Target, a DUF6879 domain-containing protein from Actinomycetes: MELISVARRAELIGNARSVLKLELRDHYAVDRELFAAWQVGSTDALGRAAAASRDRVAARVAGGMSLRRVKVVSEPLSEYQRFAFDYSAHAVAAGEDIRWLPRRLTSTVLLPGNDFFVLDDELVIFNVLDGEDNRAEQQLHRDAGTVKLCRSAFDVAWAVAVPHQAYSAP

Starting design, a 72-residue minibinder: GKLAVLKTFSKPIPNGETLIAEAVEIETPDDAIDLVADMYILKDGEKKLIDAFYKIETDEQAEKLLEEYAKK

Structure prediction before any mutation:
């Protein structure tokens, strides 16, 4: 296991052909400013953020990148995840495949303890948060055992998760 | 979220307030890094975010945006 910077993580993601992400939390501090803008209805700043995000995702998909994401959430959605649901429409429109997995359906699903990426079935990056939901560290794993464990967990979650367009966001 | 504040610019405006622009690197919800200009009003020691400009090219663009904002 290697601790890596956010910049190194972004580089590895940008160079991948297949990106899988599993997200486990109902809150993330990293998006605090964008979430705050959403809460007060700041349409200009949100629109610019959404356009930038849509352009990046679309360029990656046009370049051949496969993007799949499962968001494990408690229901009814936290206010943060309500924001994330609204905001996810931009990524979905740009070609990212996002699915939602209600936590009530995960009681017998074996999941790793931290959010993760699987890149090209070759790398795993765990995103570790502190006790206040701030970014704490990014752990790179290259061993086949960890890759297989995370890919397996992702596939199980993916199979039961609800596609964004069909998710009612209760 | 914020990764690094690269530069800060400020300009006094009428009514005893100060406009502040920060050029910041953020990690984005789409798992990328973006350069952003965050715009604040500072009054009585309190800094309040009022706007943000995403996908800027240089930290000096934050200063240009600050000057445009000060004309309002």
């Amino acid at each position: 296991m290697e601790l890596i910077s956010v910049a190194r993580r972004a580089e590895l993601i940008g160079n991948a052909r297949s990106v899988l992400k599993l997200e486990l939390r109902d809150h993330y501090a990293v998006d605090r400013e964008l979430f705050a803008a959403w809460q007060v209805g700041s349409t200009d700043a949100l629109g610019r953020a959404a356009a930038a995000s849509r352009d990046r995702v679309a360029a990656r998909v046009a370049g051949g990148m496969s993007l799949r994401r499962v968001k494990v959430v408690s229901e009814p959605l936290s206010e943060y995840q309500r924001f994330a649901f609204d905001y996810s429409a931009h990524a979905v429109a740009a070609g990212e495949d996002i699915r939602w997995l209600p936590r009530r359906l995960t009681s017998t699903v074996l999941l790793p303890g931290n959010d993760f990426f699987v890149l090209d079935d070759e790398l795993v990056i765990f995103n570790v948060l502190d006790g206040e939901d701030n970014r704490a560290e990014q752990q790179l794993h290259r061993d086949a055992g960890t890759v297989k464990l995370c890919r397996s967990a992702f596939d199980v979650a993916w199979a039961v998760a609800v596609p964004h367009q069909a998710y009612s966001a209760p | 979220g914020k990764l690094a504040v690269l530069k800060t610019f400020s300009k006094p405006i009428p009514n005893g307030e100060t406009l502040i622009a920060e050029a910041v690197e953020i990690e984005t919800p789409d798992d990328a890094i973006d350069l952003v200009a965050d715009m604040y009003i500072l009054k009585d020691g309190e800094k309040k975010l009022i706007d943000a400009f995403y996908k800027i090219e240089t930290d000096e663009q934050a200063e240009k945006l600050l000057e445009e904002y000060a004309k309002k």

The site is mostly helical and rich in positive charge, with target Arg9, Lys21, Arg48, Arg56, Arg69 and Arg135. The target also offers acidic Asp31 and Glu33, and nonpolar surface at Val6, Val30, Leu34, Phe117 and several alanines. The binder meets it with four strands and a loop. All structures and binding effects described here are computed, not measured.

## Design 1: E27R

Binder Glu27, in strand 2, forms salt bridges with target Arg9 and Arg135 and lies against Val6 and Val30. With arginine here, predicted affinity falls sharply. The complex no longer has a reliable modelled arrangement, probably because a positive side chain now faces two arginines.

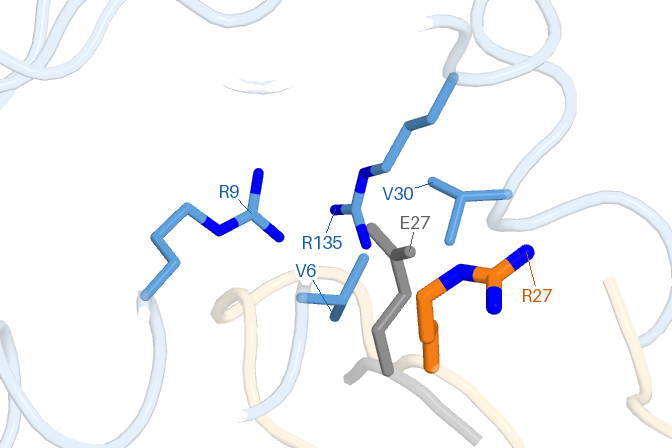
E27R, with the old side chain in gray, the new one in orange, and target Val6, Arg9, Val30 and Arg135 in blue. In every panel, a dashed line is a polar contact in that particular model; the text follows the consensus of the predictions, so the two can differ.

## Design 2: L49K

Binder Leu49, in strand 4, has no consistent contact with the target. The edit is expected to help, and this design becomes the current lead. Lys49 rests against target Glu33 and forms a salt bridge with it. That pairing likely outweighs a new close approach between binder Asp38 and the same glutamate.

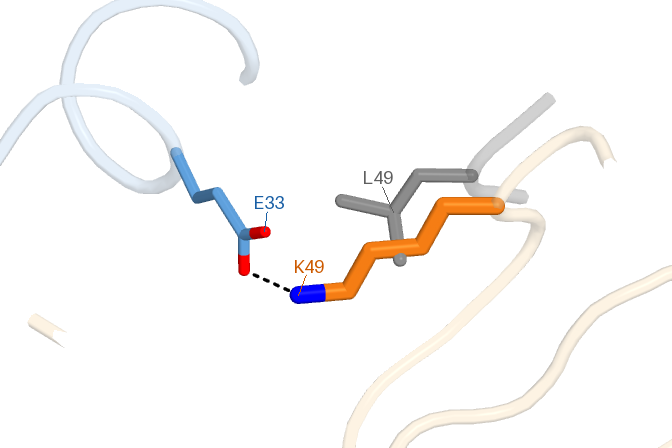
L49K beside target Glu33.

## Design 3: F53V

Binder Phe53, in strand 4, lies against target Arg48. Valine is predicted to impair binding severely. It only grazes Arg48, and binder Thr28 and Asp30 lose some contacts too. The small side chain probably cannot cover the surface that the ring does.

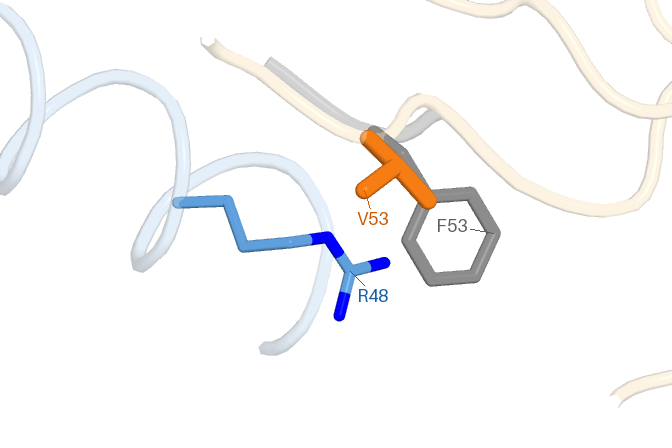
F53V beside target Arg48.

## Design 4: K7E + A37V + I50V + A52S

Of these binder residues, only Ala52 in strand 4 has a steady contact, a hydrogen bond from its backbone to target Arg48. Predicted affinity falls. Ser52 keeps that bond and the other three still make no lasting contact. Elsewhere, binder Asp30 loses its hydrogen bond to target Ser53, while binder Asp31 gains a salt bridge to target Arg9. These mixed shifts single out no edit as the cause.

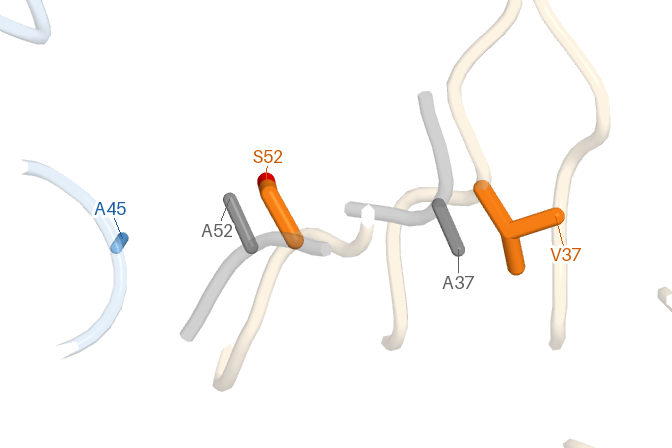
A52S and A37V with target Ala45.

## Design 5: I26L

Binder Ile26, in strand 2, makes no steady target contact. Leucine is predicted to improve binding and joins L49K in the current lead. Leu26 itself only brushes target Glu33, but the backbone of binder Lys2 now hydrogen bonds to that residue. At target Arg56, binder Thr28 trades packing for a hydrogen bond and binder Ala32 comes into contact. The benefit may come from a small reseating of the binder.

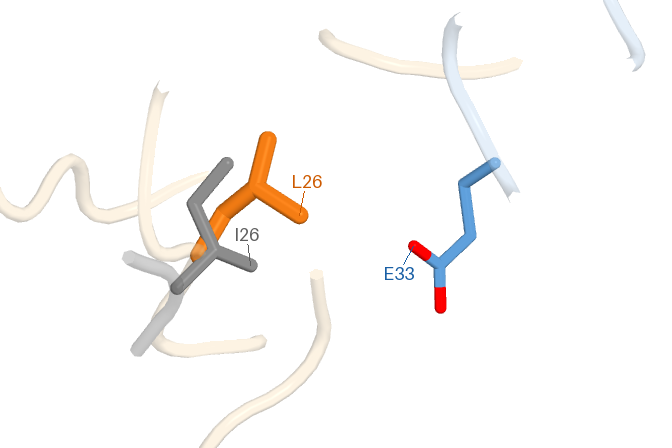
I26L near target Glu33.

## Design 6: E25L

Binder Glu25, next door in strand 2, also lacks a steady target contact. This edit is expected to hurt badly. Leu25 gains no contact, and hydrogen bonds from binder Lys2, Thr28 and Asp30 to target Glu33, Arg56 and Ser53, respectively, disappear. Direct contacts do not explain this, though losing a negative charge may matter against so basic a site.

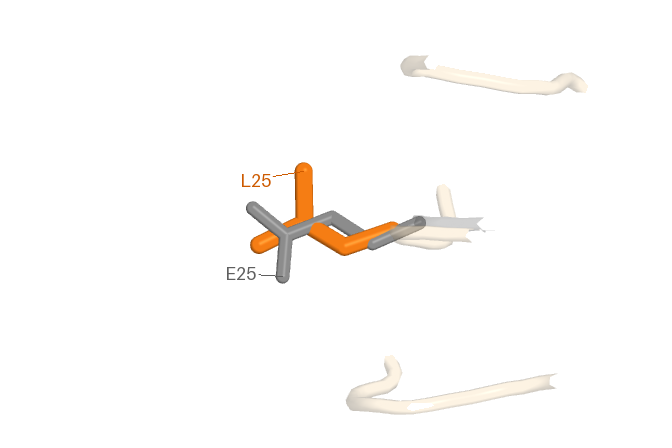
E25L, with no target residue near enough to draw.

## Design 7: L3Y + D31W + D34M + F53Y

In the current lead, binder Leu3 touches target Val6, and binder Phe53 covers target Glu33, Leu34, Ala45 and Ala49. In strand 3, binder Asp31 forms salt bridges with target Lys21 and Arg69, and binder Asp34 forms one with target Arg56. Predicted affinity drops steeply, and no dependable binding mode emerges. Removing both acids from their basic partners is a plausible cause, but the four edits cannot be separated.

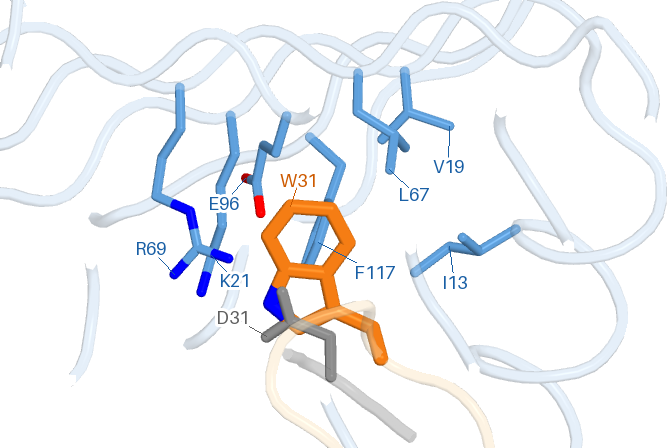
D31W among target Ile13, Val19, Lys21, Leu67, Arg69, Glu96 and Phe117.

## Design 8: F53D

This edit puts an acid in place of the binder ring that lies on target Glu33, Leu34, Ala45 and Ala49. It is predicted to impair binding greatly. Asp53 loses that packing and sits close to the like charge of Glu33, and binder Lys2 loses its hydrogen bond there. Lost nonpolar contact and repulsion probably both contribute.

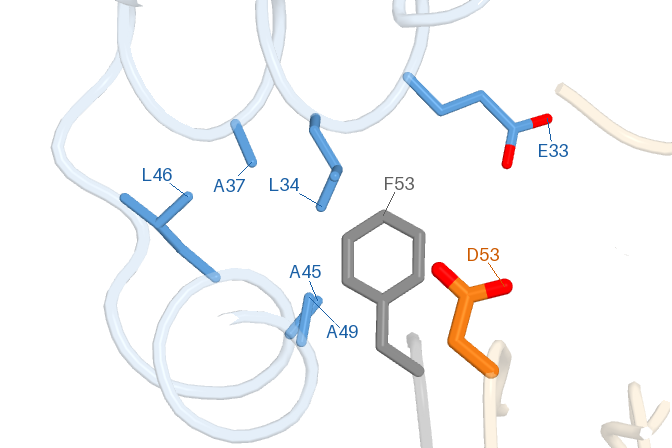
F53D with target Glu33, Leu34, Ala37, Ala45, Leu46 and Ala49.

## Design 9: E17K

Binder Glu17, in strand 2, has no regular partner on the target. Predicted affinity is essentially unchanged, and the edit is not kept. Lys17 finds no partner either, which suggests that this position is too far from the interface for its charge to matter.

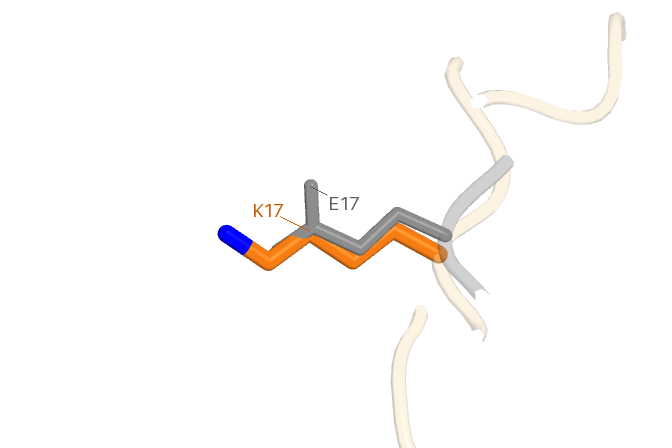
E17K, with no target residue within drawing range.

## Design 10: D34E

Binder Asp34 pairs with target Arg56, and glutamate offers the same charge on a side chain one carbon longer. The edit is expected to hurt considerably. The salt bridge survives, but binder Phe53 moves off target Glu33 and Leu34 onto Arg48, and binder Lys2 loses its hydrogen bond. Accommodating the extra length seems to displace the binder.

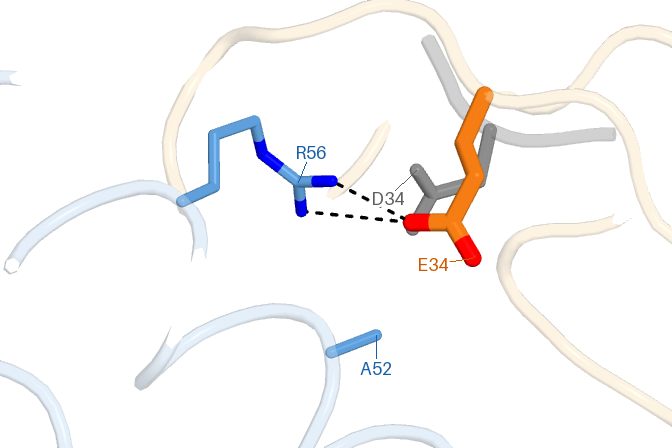
D34E with target Ala52 and Arg56.

## Design 11: G1M + D31G + K49L + A52G

Binder Gly1 and Ala52 make backbone hydrogen bonds to target Val30 and Arg48, respectively. Binder Asp31 pairs with target Lys21 and Arg69 and touches Phe117, while binder Lys49 now only skims target Glu33. Predicted affinity falls a long way. Met1 touches Val30 without the hydrogen bond, and Gly31 makes only faint contact with target Ala10, Ile13 and Arg60. Leu49 and Gly52 behave like the residues they replace, so positions 1 and 31 are the likelier causes, though neither is isolated.

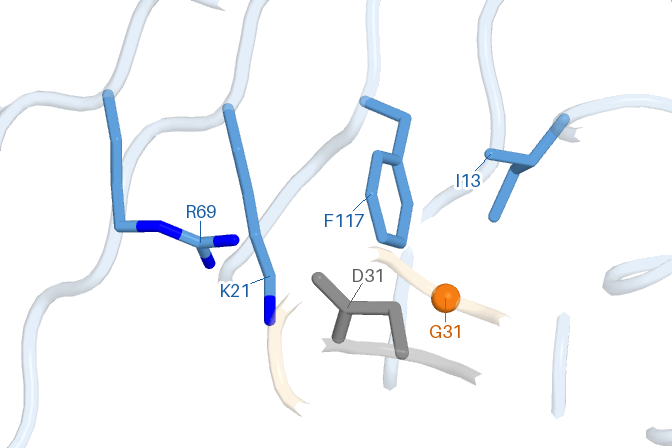
D31G with target Ile13, Lys21, Arg69 and Phe117.

## Design 12: F53I

A branched nonpolar side chain replaces binder Phe53 on the patch formed by target Glu33, Leu34, Ala45 and Ala49. A large fall in predicted affinity follows. Ile53 leaves the patch and just reaches target Arg48. Taken with valine and aspartate, this suggests that the position needs the ring's size and flat shape as well as its nonpolar character.

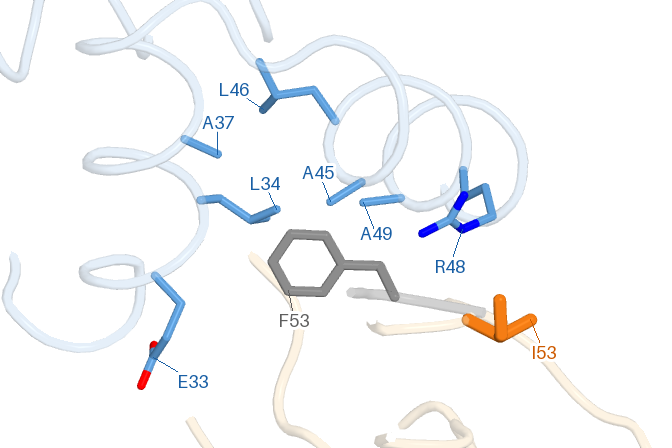
F53I with target Glu33, Leu34, Ala37, Ala45, Leu46, Arg48 and Ala49.

## Design 13: G1K + E27D + D31W + A32Q

Binder Gly1 hydrogen bonds to target Val30, and binder Ala32 touches target Arg56. Binder Glu27 pairs with target Arg9 and Arg135, and binder Asp31 with target Lys21 and Arg69. Together the edits are expected to hurt severely. The binder cannot be placed with confidence, so new contacts are unknown. Shortening one acid and swapping another for a bulky ring may break the charge pairing, but no single edit can be blamed.

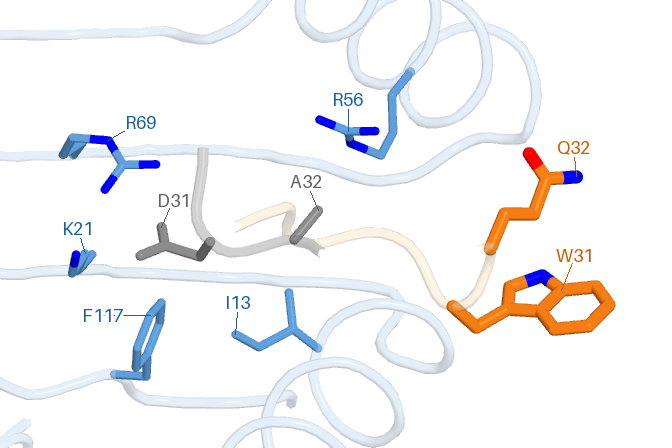
D31W and A32Q laid onto the earlier design's pose, with target Ile13, Lys21, Arg56, Arg69 and Phe117.

## Design 14: P29S + D30E + I50V + A52G

In the binder's loop, Pro29 lies against target Asp31, Leu34 and Tyr87, and binder Asp30 bonds to target Ser53 and Arg56. In strand 4, Ile50 has no steady contact and the Ala52 backbone bonds to target Arg48. Predicted affinity rises, and all four edits enter the current lead.

Ser29 hydrogen bonds to target Asp31 through its side chain, and to target Lys21 and Asp31 through its backbone. Glu30 and Gly52 keep the earlier bonds, and Val50 stays out of contact. Binder Gly1 gains a hydrogen bond to target Glu33, while binder Thr28 loses its bond to target Arg56. The loop's new polar contacts may explain the gain, but the credit belongs to the set.

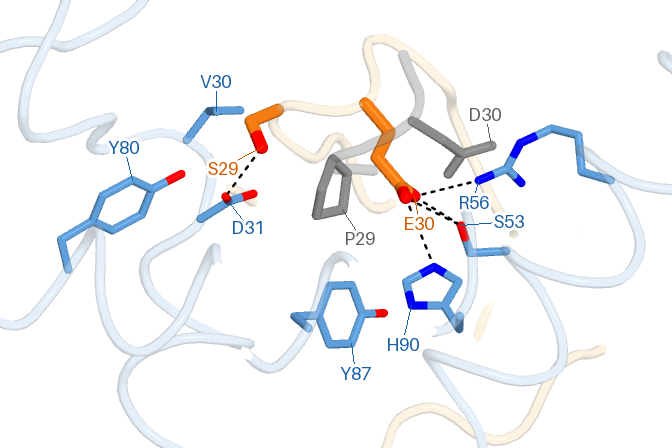
P29S and D30E with target Val30, Asp31, Ser53, Arg56, Tyr80, Tyr87 and His90.

## Design 15: G1Y

The backbone of binder Gly1 hydrogen bonds to target Val30 and Glu33. Tyrosine is predicted to impair binding strongly. It keeps the Val30 bond, lies against target Ala29 and Val30, and hydrogen bonds to target Asn134. However, binder residues 1 and 2 lose their bonds to Glu33, and binder Leu26 and Thr28 lose their packing against target Glu33 and Leu34. The ring appears to win its contacts at its neighbours' expense.

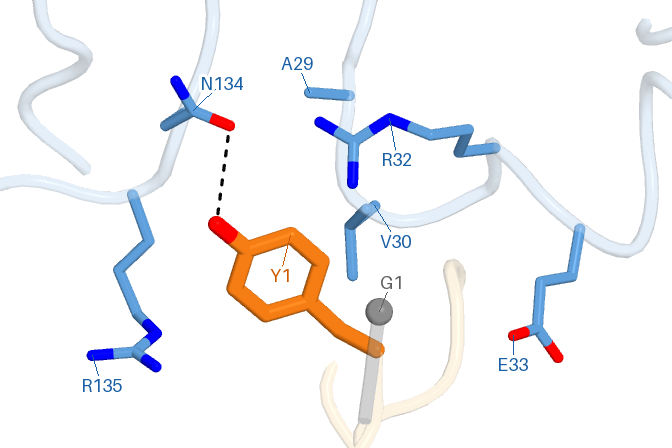
G1Y with target Ala29, Val30, Arg32, Glu33, Asn134 and Arg135.

## The final design and what the target favors

Design 14 is the best overall, with predicted affinity far above that of the start and a confidently modelled interface. It carries I26L + P29S + D30E + L49K + I50V + A52G.

Final sequence: GKLAVLKTFSKPIPNGETLIAEAVELETSEDAIDLVADMYILKDGEKKKVDGFYKIETDEQAEKLLEEYAKK

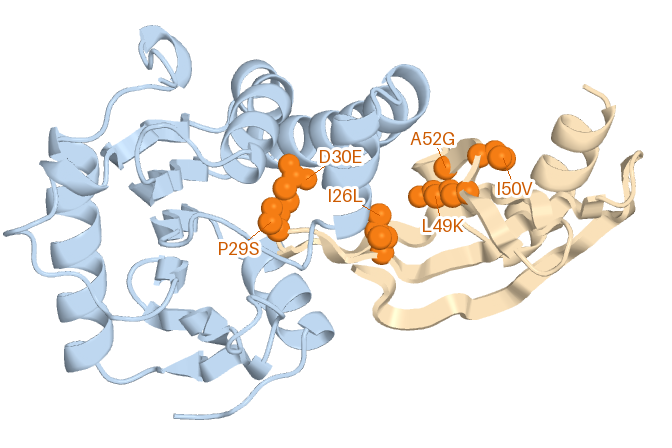
The whole final complex, with the target in pale blue, the binder in pale orange, and side chains that differ from the start as orange spheres.

The predictions favor a run of binder acids facing the target's basic residues: Glu27 for Arg9 and Arg135, Asp31 for Arg9 and Lys21, Glu30 and Asp34 for Arg56, and the untested Asp51 for Arg48. Length matters at binder position 34, where aspartate is preferred to glutamate. At position 53, phenylalanine is favored over every replacement tried, and it covers target Glu33, Leu34, Ala37, Ala45 and Ala49.

Around target Val30 to Leu34, the predictions favor a small residue at binder position 1, leucine at 26, lysine at 49 and, as part of a combined change, a hydrogen-bonding serine at 29. The backbone bond from binder Lys2 to target Glu33 is worth preserving, since many designs with lower predicted affinity lose it.

The predictions argue against positive charge at binder position 27, smaller or acidic side chains at 53, bulk at 1, and combinations that remove the acid at 31. They also disfavor leucine at 25, a sign that residues without direct contacts can still shape this interface.